# Nanobody substitutions against an HTH cro/C1-type protein

The target is the HTH cro/C1-type domain-containing protein from Ligilactobacillus agilis.

Target sequence: MFDSKNRVRELRLNYKMTQDDLANILNVKRNQVSRIETGQRALTLENMWVLADYFHVSIDYLVGRDDYI

Starting nanobody, numbered sequentially along the chain: QVQLVETGGGLVQAGGSLRLSCATSGFLESPNVMGWYRQAPGKERELVASIINGRYLLYADSVKGRFTISRDNAKNTISLEMNSLKPDDTAVYYCNIFDPRDPGDDNWGQGTQVTVSS

Co-folded model of the target and the binder:
Amino acid sequence: MFDSKNRVRELRLNYKMTQDDLANILNVKRNQVSRIETGQRALTLENMWVLADYFHVSIDYLVGRDDYI
Amino acid sequence: QVQLVETGGGLVQAGGSLRLSCATSGFLESPNVMGWYRQAPGKERELVASIINGRYLLYADSVKGRFTISRDNAKNTISLEMNSLKPDDTAVYYCNIFDPRDPGDDNWGQGTQVTVSS
Repeated sequence: MFDSKNRVRELRLNYKMTQDDLANILNVKRNQVSRIETGQRALTLENMWVLADYFHVSIDYLVGRDDYI
Repeated sequence: QVQLVETGGGLVQAGGSLRLSCATSGFLESPNVMGWYRQAPGKERELVASIINGRYLLYADSVKGRFTISRDNAKNTISLEMNSLKPDDTAVYYCNIFDPRDPGDDNWGQGTQVTVSS
């Protein structure tokens, strides 16, 4: 079964960042960050690359396929 | 545990400049977040600027273009250069370093007062 979970909200909160901060990083509106965090909008490959680099995690960790950073 | 001491605060007229410095006992290994926060009377502490994982800079909208955060690895210092200061920038400024894998175990300095007169 496909699982659309991701760790974007967890990583954002752990880095003490706002949704507006992520919106600026991803060049999207804040409501699109909220939709990504709730699973209503999928991460694009570009989003995955940028966020994995920004948060120093693997893409597998970011998208919930791996528990190891 | 990293120890932090802020210096450089003071009284300055609007439009003036200050440079805050934070002496640290050392930097955390990556991942880490290093930054400056401020708290005005009757308000909650808010982010001013941070360095994410040693290279990505983040600024509050209210200070963007006016403040610059930097670090000096050789001196173990984090600095905040503040230009075009406004009365609304009046606050106690705090230095902070934390590990985002354990964000509840962070380190704060004692703070340094910045007062901007009109």

All structures here are computed, so every effect on binding is a prediction rather than a measurement.

## Around CDR3 position 98

Q: Binder F98 rests against target Y15 and K16, and binder R101 touches target I69. Would F98->E + R101->V be predicted to mature affinity?

A: No, predicted affinity erodes sharply. The model finds no reliable binding position. A carboxylate may be a poor partner for the target's Y15 ring, though either substitution could be responsible.

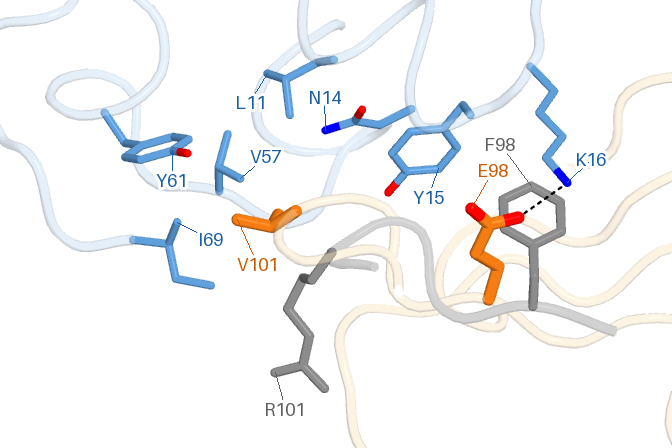
F98->E + R101->V near target Y15, K16 and I69, with old side chains gray, new ones orange and target residues blue. Here and below, any dashes link polar atoms that lie close in one sampled model; the text counts only contacts that most of the models share.

Q: Binder N32 has no consistent target contact, while F98 meets target Y15 and K16. Is N32->Y + F98->H predicted to bind better than the parent sequence?

A: No, it is a much poorer binder in the model, with no dependable placement. Histidine may be too polar to replace phenylalanine, but the added tyrosine could also interfere.

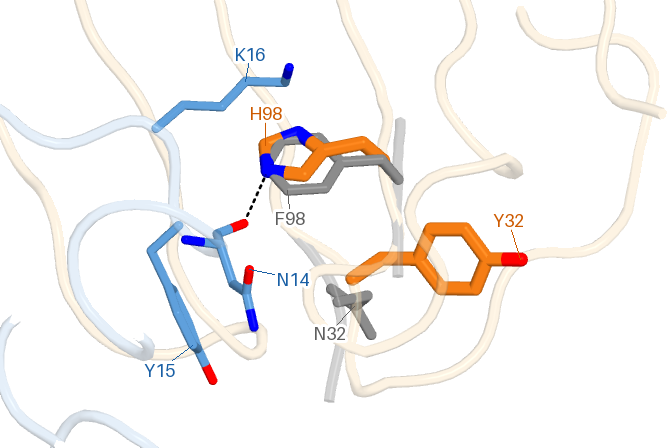
N32->Y + F98->H with target N14, Y15 and K16.

Q: Binder R55 forms a salt bridge with target D53, and binder F98 contacts target Y15 and K16. How does R55->M + F98->L stack up against the parent sequence?

A: Far behind it on predicted binding, and the arrangement of the complex is uncertain. Methionine cannot form a salt bridge and leucine lacks a flat ring, so both substitutions may cost something.

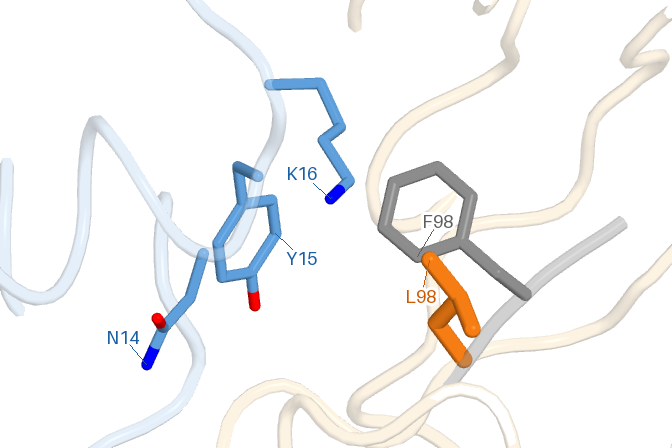
F98->L beside target N14, Y15 and K16.

## CDR2 and the target's aspartates

Q: Binder R55 pairs with target D53, and binder L58 lies against target D21. Does R55->K + L58->K push predicted affinity up or down?

A: Up, and this variant becomes the parent sequence. K55 preserves the salt bridge to target D53, while K58 stays against target D21 and adds a salt bridge to it. Matching that acid with a positive charge plausibly explains the gain, although neither substitution is tested alone.

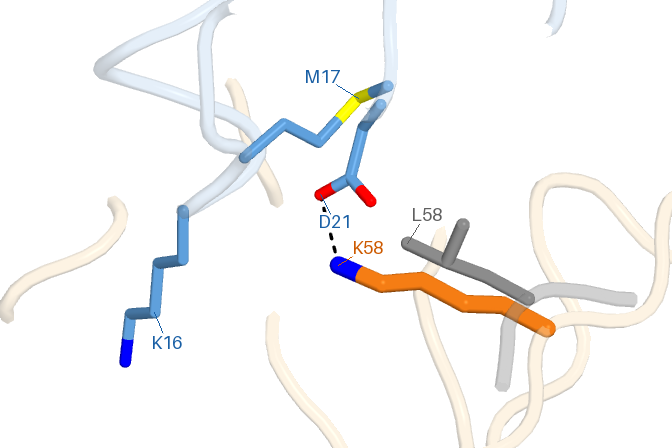
L58->K beside target K16, M17 and D21.

## The loops surrounding target Y15

Q: Binder P100 sits against target Y15. Would you expect P100->Y to help the nanobody engage the target?

A: No, it should greatly hinder engagement. No convincing complex emerges. Tyrosine may be too large for this site, and removing proline may also loosen the shape of CDR3.

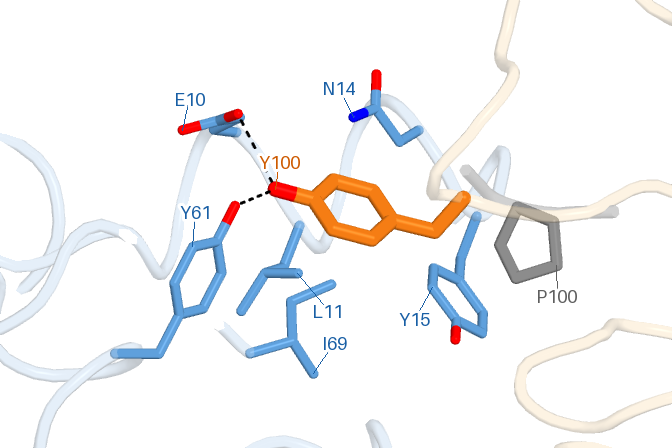
P100->Y among target L11, N14, Y15 and Y61.

Q: Binder N53 hydrogen-bonds to target Y15 and the Y54 backbone, and touches target Y15 and H56. Binder Y56 hydrogen-bonds to target D53 and leans on target Y54. Is N53->I + Y56->W expected to enhance or reduce affinity?

A: It is expected to reduce affinity severely, and the model cannot settle on a binding position. Isoleucine lacks asparagine's amide and tryptophan lacks tyrosine's hydroxyl, so lost hydrogen bonds are a plausible cause.

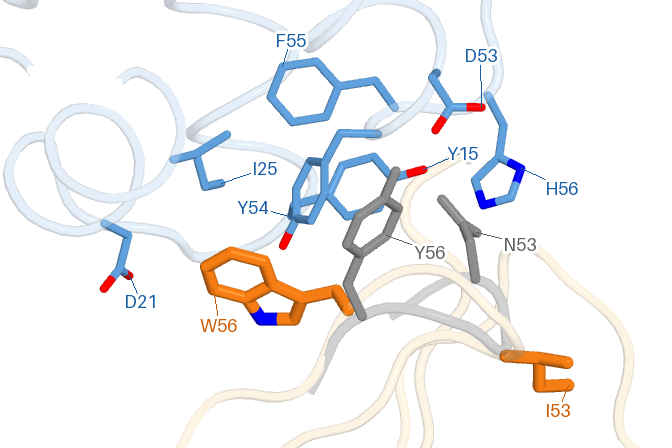
N53->I + Y56->W near target Y15, D53, Y54 and H56.

Q: Binder S30 hydrogen-bonds to target H56, and binder F98 lies along target Y15 and K16. Would S30->T + F98->L count as affinity-maturing in the model?

A: No, modelled affinity falls steeply, leaving no trustworthy contacts to inspect. Threonine retains a hydroxyl, so suspicion leans toward F98->L, which also appears in an earlier poor variant, but its effect is not isolated.

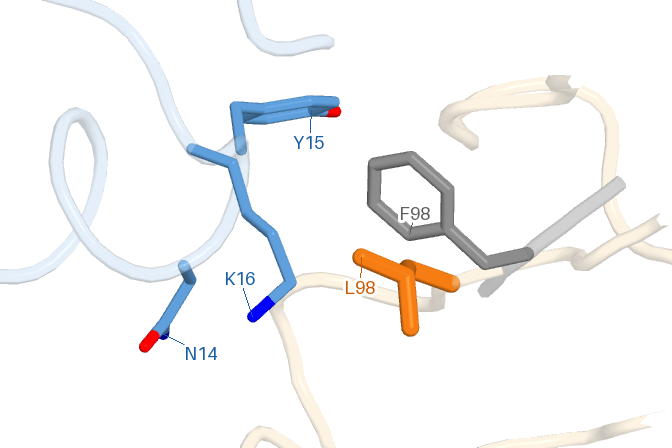
F98->L with target N14, Y15 and K16.

Q: Binder F98 and P100 both touch target Y15, and F98 also reaches target K16. Is the F98->M + P100->T version a better predicted binder than the parent sequence?

A: No, it is predicted to be poorer. M98 keeps the same partners, while T100 touches target Y15, hydrogen-bonds to it and makes a backbone hydrogen bond with target N14. Elsewhere, binder S30 loses its hydrogen bond to target H56, and binder K58 loses its packing against target D21. The new bonds may come at the expense of the overall fit.

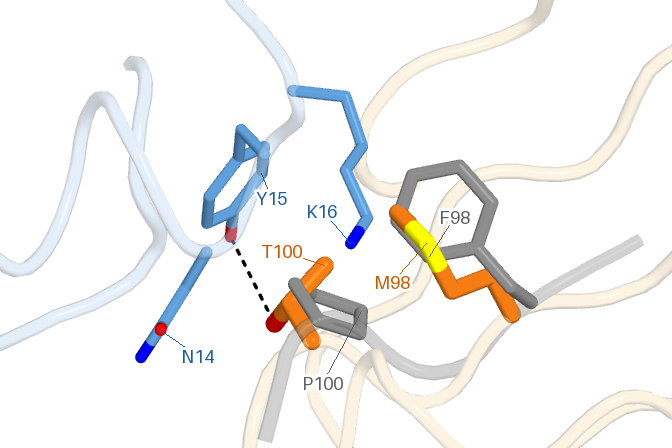
F98->M + P100->T beside target N14, Y15 and K16.

Q: Binder K58 touches target D21 and forms a salt bridge with it, while binder F98 meets target Y15 and K16. How does K58->L + F98->H compare with the parent sequence?

A: Its predicted binding lags far behind, with no reliable placement. Restoring leucine removes the charge that suits target D21, and histidine makes position 98 more polar. Both may contribute.

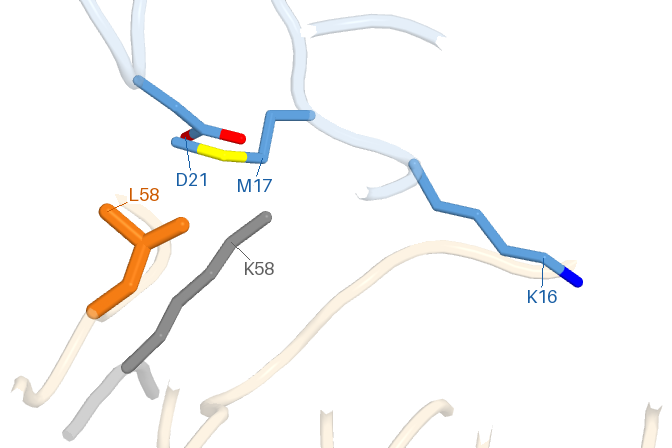
K58->L near target K16, M17 and D21.

## CDR1 and target H56

Q: Binder S30 makes a hydrogen bond to target H56. Which way does S30->Y move predicted affinity?

A: Up, so Y30 joins K55 and K58 in the parent sequence. The hydrogen bond gives way to packing between Y30 and target H56, which binder P31 now touches too. Binder K58 loses its packing against target D21 but keeps the salt bridge. Covering the histidine ring more broadly seems to be worth more than the serine's bond.

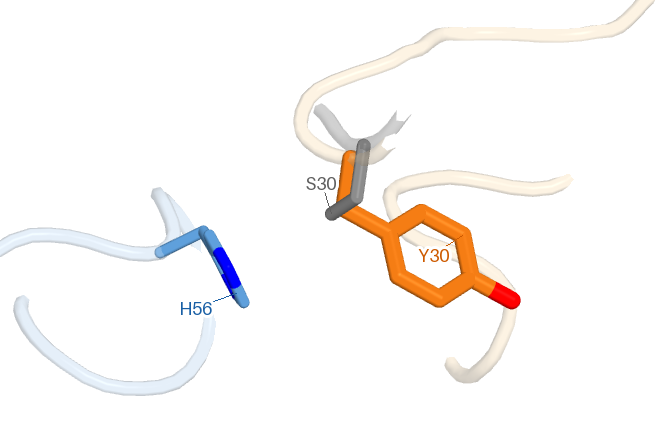
S30->Y beside target H56.

## The middle of CDR3

Q: Binder G104 has no lasting contact with the target. Would you expect G104->L to help engagement?

A: No, predicted engagement seems about the same, and the parent sequence is kept. L104 finds no regular partner either. Binder P100 gains contact with target N14 while binder P103 loses its backbone hydrogen bond to target K16, shifts that may offset each other.

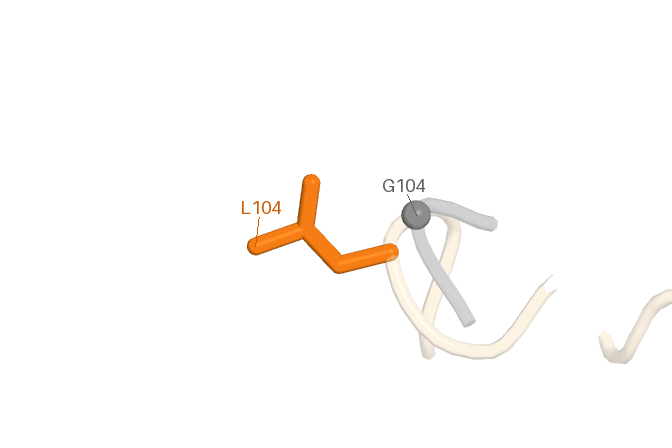
G104->L, with no target residue close enough to be drawn.

Q: Binder P100 touches target Y15, while binder P103 touches target N14 and makes a backbone hydrogen bond with target K16. Is P100->A + P103->A expected to be affinity-enhancing or affinity-reducing?

A: It is expected to be strongly reducing. The alanines still reach target Y15 and N14, but the bond to K16 disappears, as does binder P31's contact with target H56. One or both prolines may hold CDR3 in a useful shape that the more flexible alanine does not maintain.

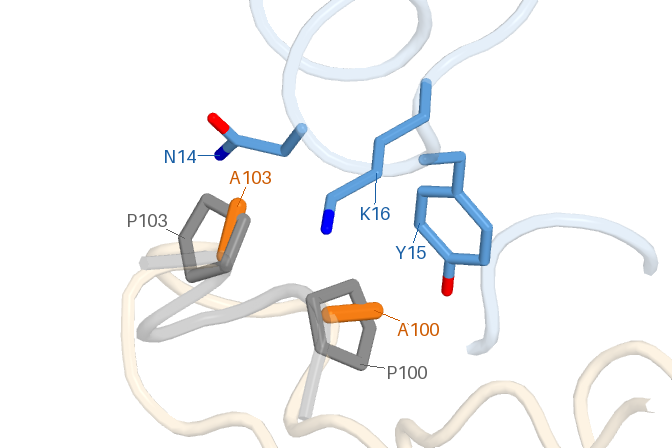
P100->A + P103->A near target N14, Y15 and K16.

## Across the three binding loops

Q: Binder N53 hydrogen-bonds to target Y15 and the Y54 backbone, and binder K55 pairs with target D53. Would N53->Y + K55->N be predicted to mature affinity?

A: No, it erodes predicted affinity heavily, and the binding position is unresolved. Tyrosine probably cannot reproduce the compact amide's bonding geometry at 53, while asparagine at 55 has no charge to offer the target's aspartate.

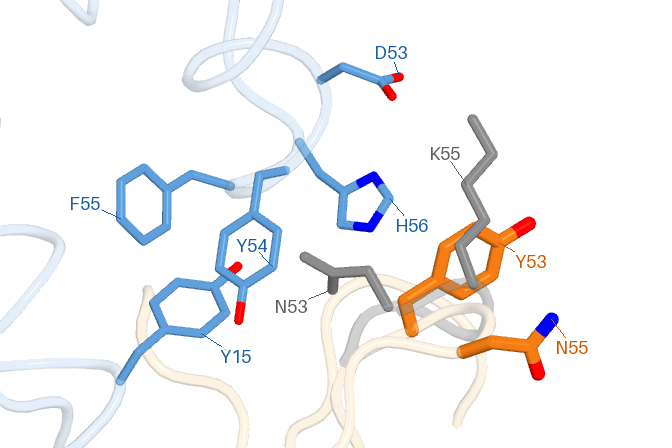
N53->Y + K55->N with target Y15, D53, Y54 and H56.

Q: Binder I52 nestles against target Y15 and Y54. Binder P103 contacts target N14 and has a backbone hydrogen bond with target K16. Does I52->W + P103->W make a better predicted binder than the parent sequence?

A: No, it is predicted to be far poorer, and no credible complex forms in the model. Tryptophan at 52 may crowd the target's tyrosines, and replacing P103 may reshape CDR3.

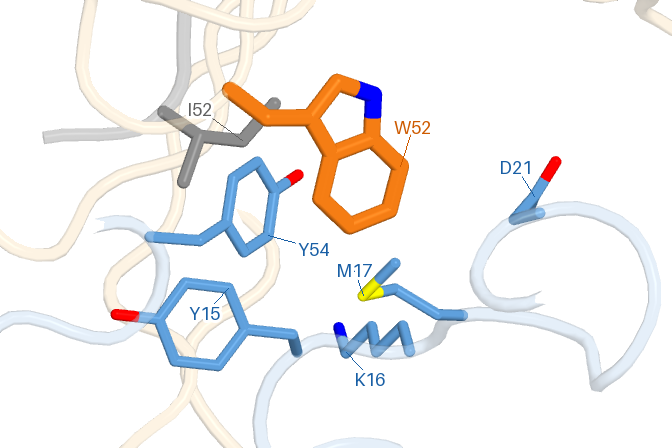
I52->W among target Y15, M17, D21 and Y54.

Q: Binder K55 forms a salt bridge with target D53, and binder F98 rests on target Y15 and K16. Where does K55->H + F98->W stand against the parent sequence?

A: Behind it on predicted binding. W98 keeps the old partners and adds target N14, but H55 has no stable contact, and binder D106 loses its salt bridge to target K16. The larger ring apparently does not compensate for the lost charge pairs.

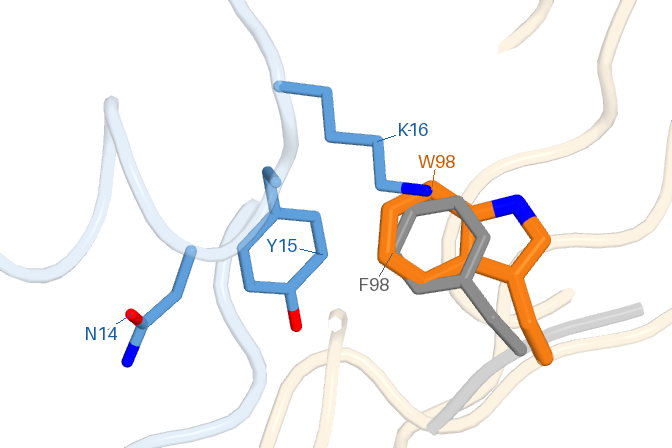
F98->W beside target N14, Y15 and K16.

Q: Binder P31 touches target H56, and binder F98 touches target Y15 and K16. Does P31->R + F98->H send predicted affinity up or down?

A: Down, by a wide margin, with no dependable structure to explain why. Every variant carrying H98 fares similarly, which suggests that histidine suits the site poorly, though losing proline could also disturb CDR1.

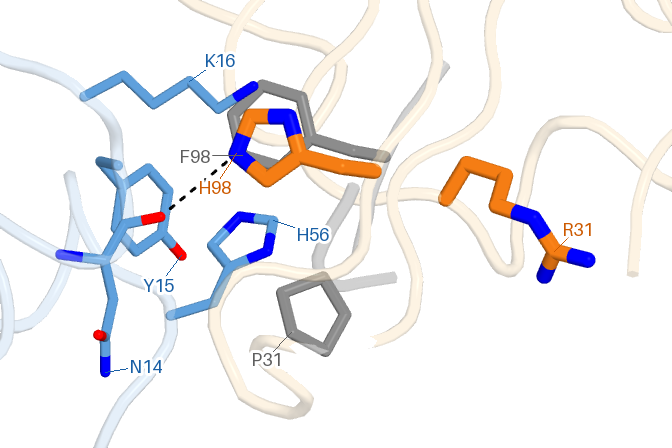
P31->R + F98->H near target Y15, K16 and H56.

## CDR3 and the surface near target I69

Q: Binder R101 contacts target I69, while binder G104 has no regular partner. Would you expect R101->F + G104->L to help the nanobody engage the target?

A: Yes, it is predicted to help, and both substitutions are carried forward. F101 settles against target L11, Y15, V57, Y61 and I69. Binder P100 gains packing and a backbone hydrogen bond with target N14, while binder P103 lets go of target N14 and K16. Because G104->L alone makes little difference, the gain probably comes from phenylalanine fitting this largely nonpolar patch better than charged arginine does.

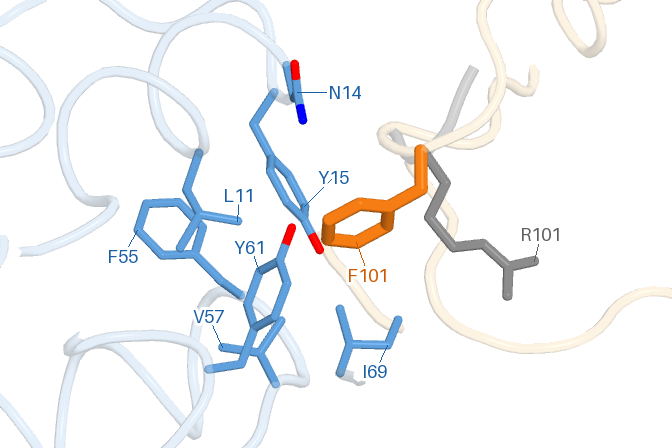
R101->F among target L11, Y15, V57, Y61 and I69.

## The whole interface

The best design carries S30->Y + R55->K + L58->K + R101->F + G104->L. It is predicted to bind far better than the starting nanobody, and its interface is modelled with confidence.

Final sequence: QVQLVETGGGLVQAGGSLRLSCATSGFLEYPNVMGWYRQAPGKERELVASIINGKYLKYADSVKGRFTISRDNAKNTISLEMNSLKPDDTAVYYCNIFDPFDPLDDNWGQGTQVTVSS

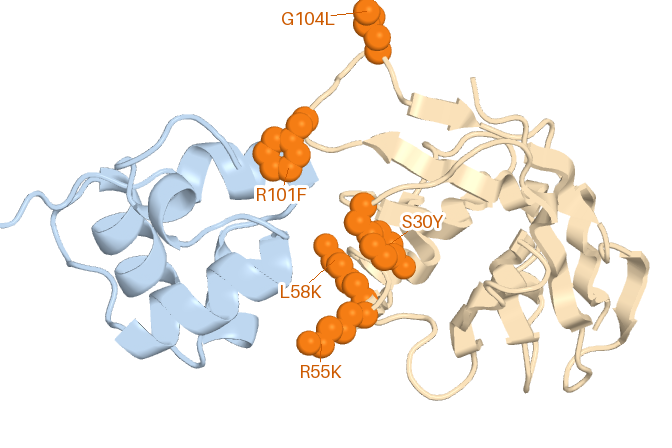
The final complex, with the target pale blue, the binder pale orange and side chains that differ from the start as orange spheres.

The predictions favor a binder that surrounds target Y15 with nonpolar side chains, here V33, I52, F98, P100 and F101. Aromatic rings suit binder position 101, which also reaches the target's L11, V57, Y61 and I69 patch, and position 30, where tyrosine joins P31 against target H56.

Around this core, they favor matched polar groups. Binder N53 offers a small amide to target Y15 and the Y54 backbone, and binder Y56 hydrogen-bonds to target D53. Positive charges at binder 55 and 58 pair with target D53 and D21, while binder D106 pairs with target K16. Binder position 104 accepts glycine or leucine about equally.

The predictions disfavor a bulky tyrosine at binder 100 and replacing both CDR3 prolines with alanine. They also argue against replacing binder F98, removing the CDR2 positive charges or hydrogen-bonding groups, and placing tryptophan at 52 and 103, although these cautions rest on paired substitutions whose separate effects are unknown.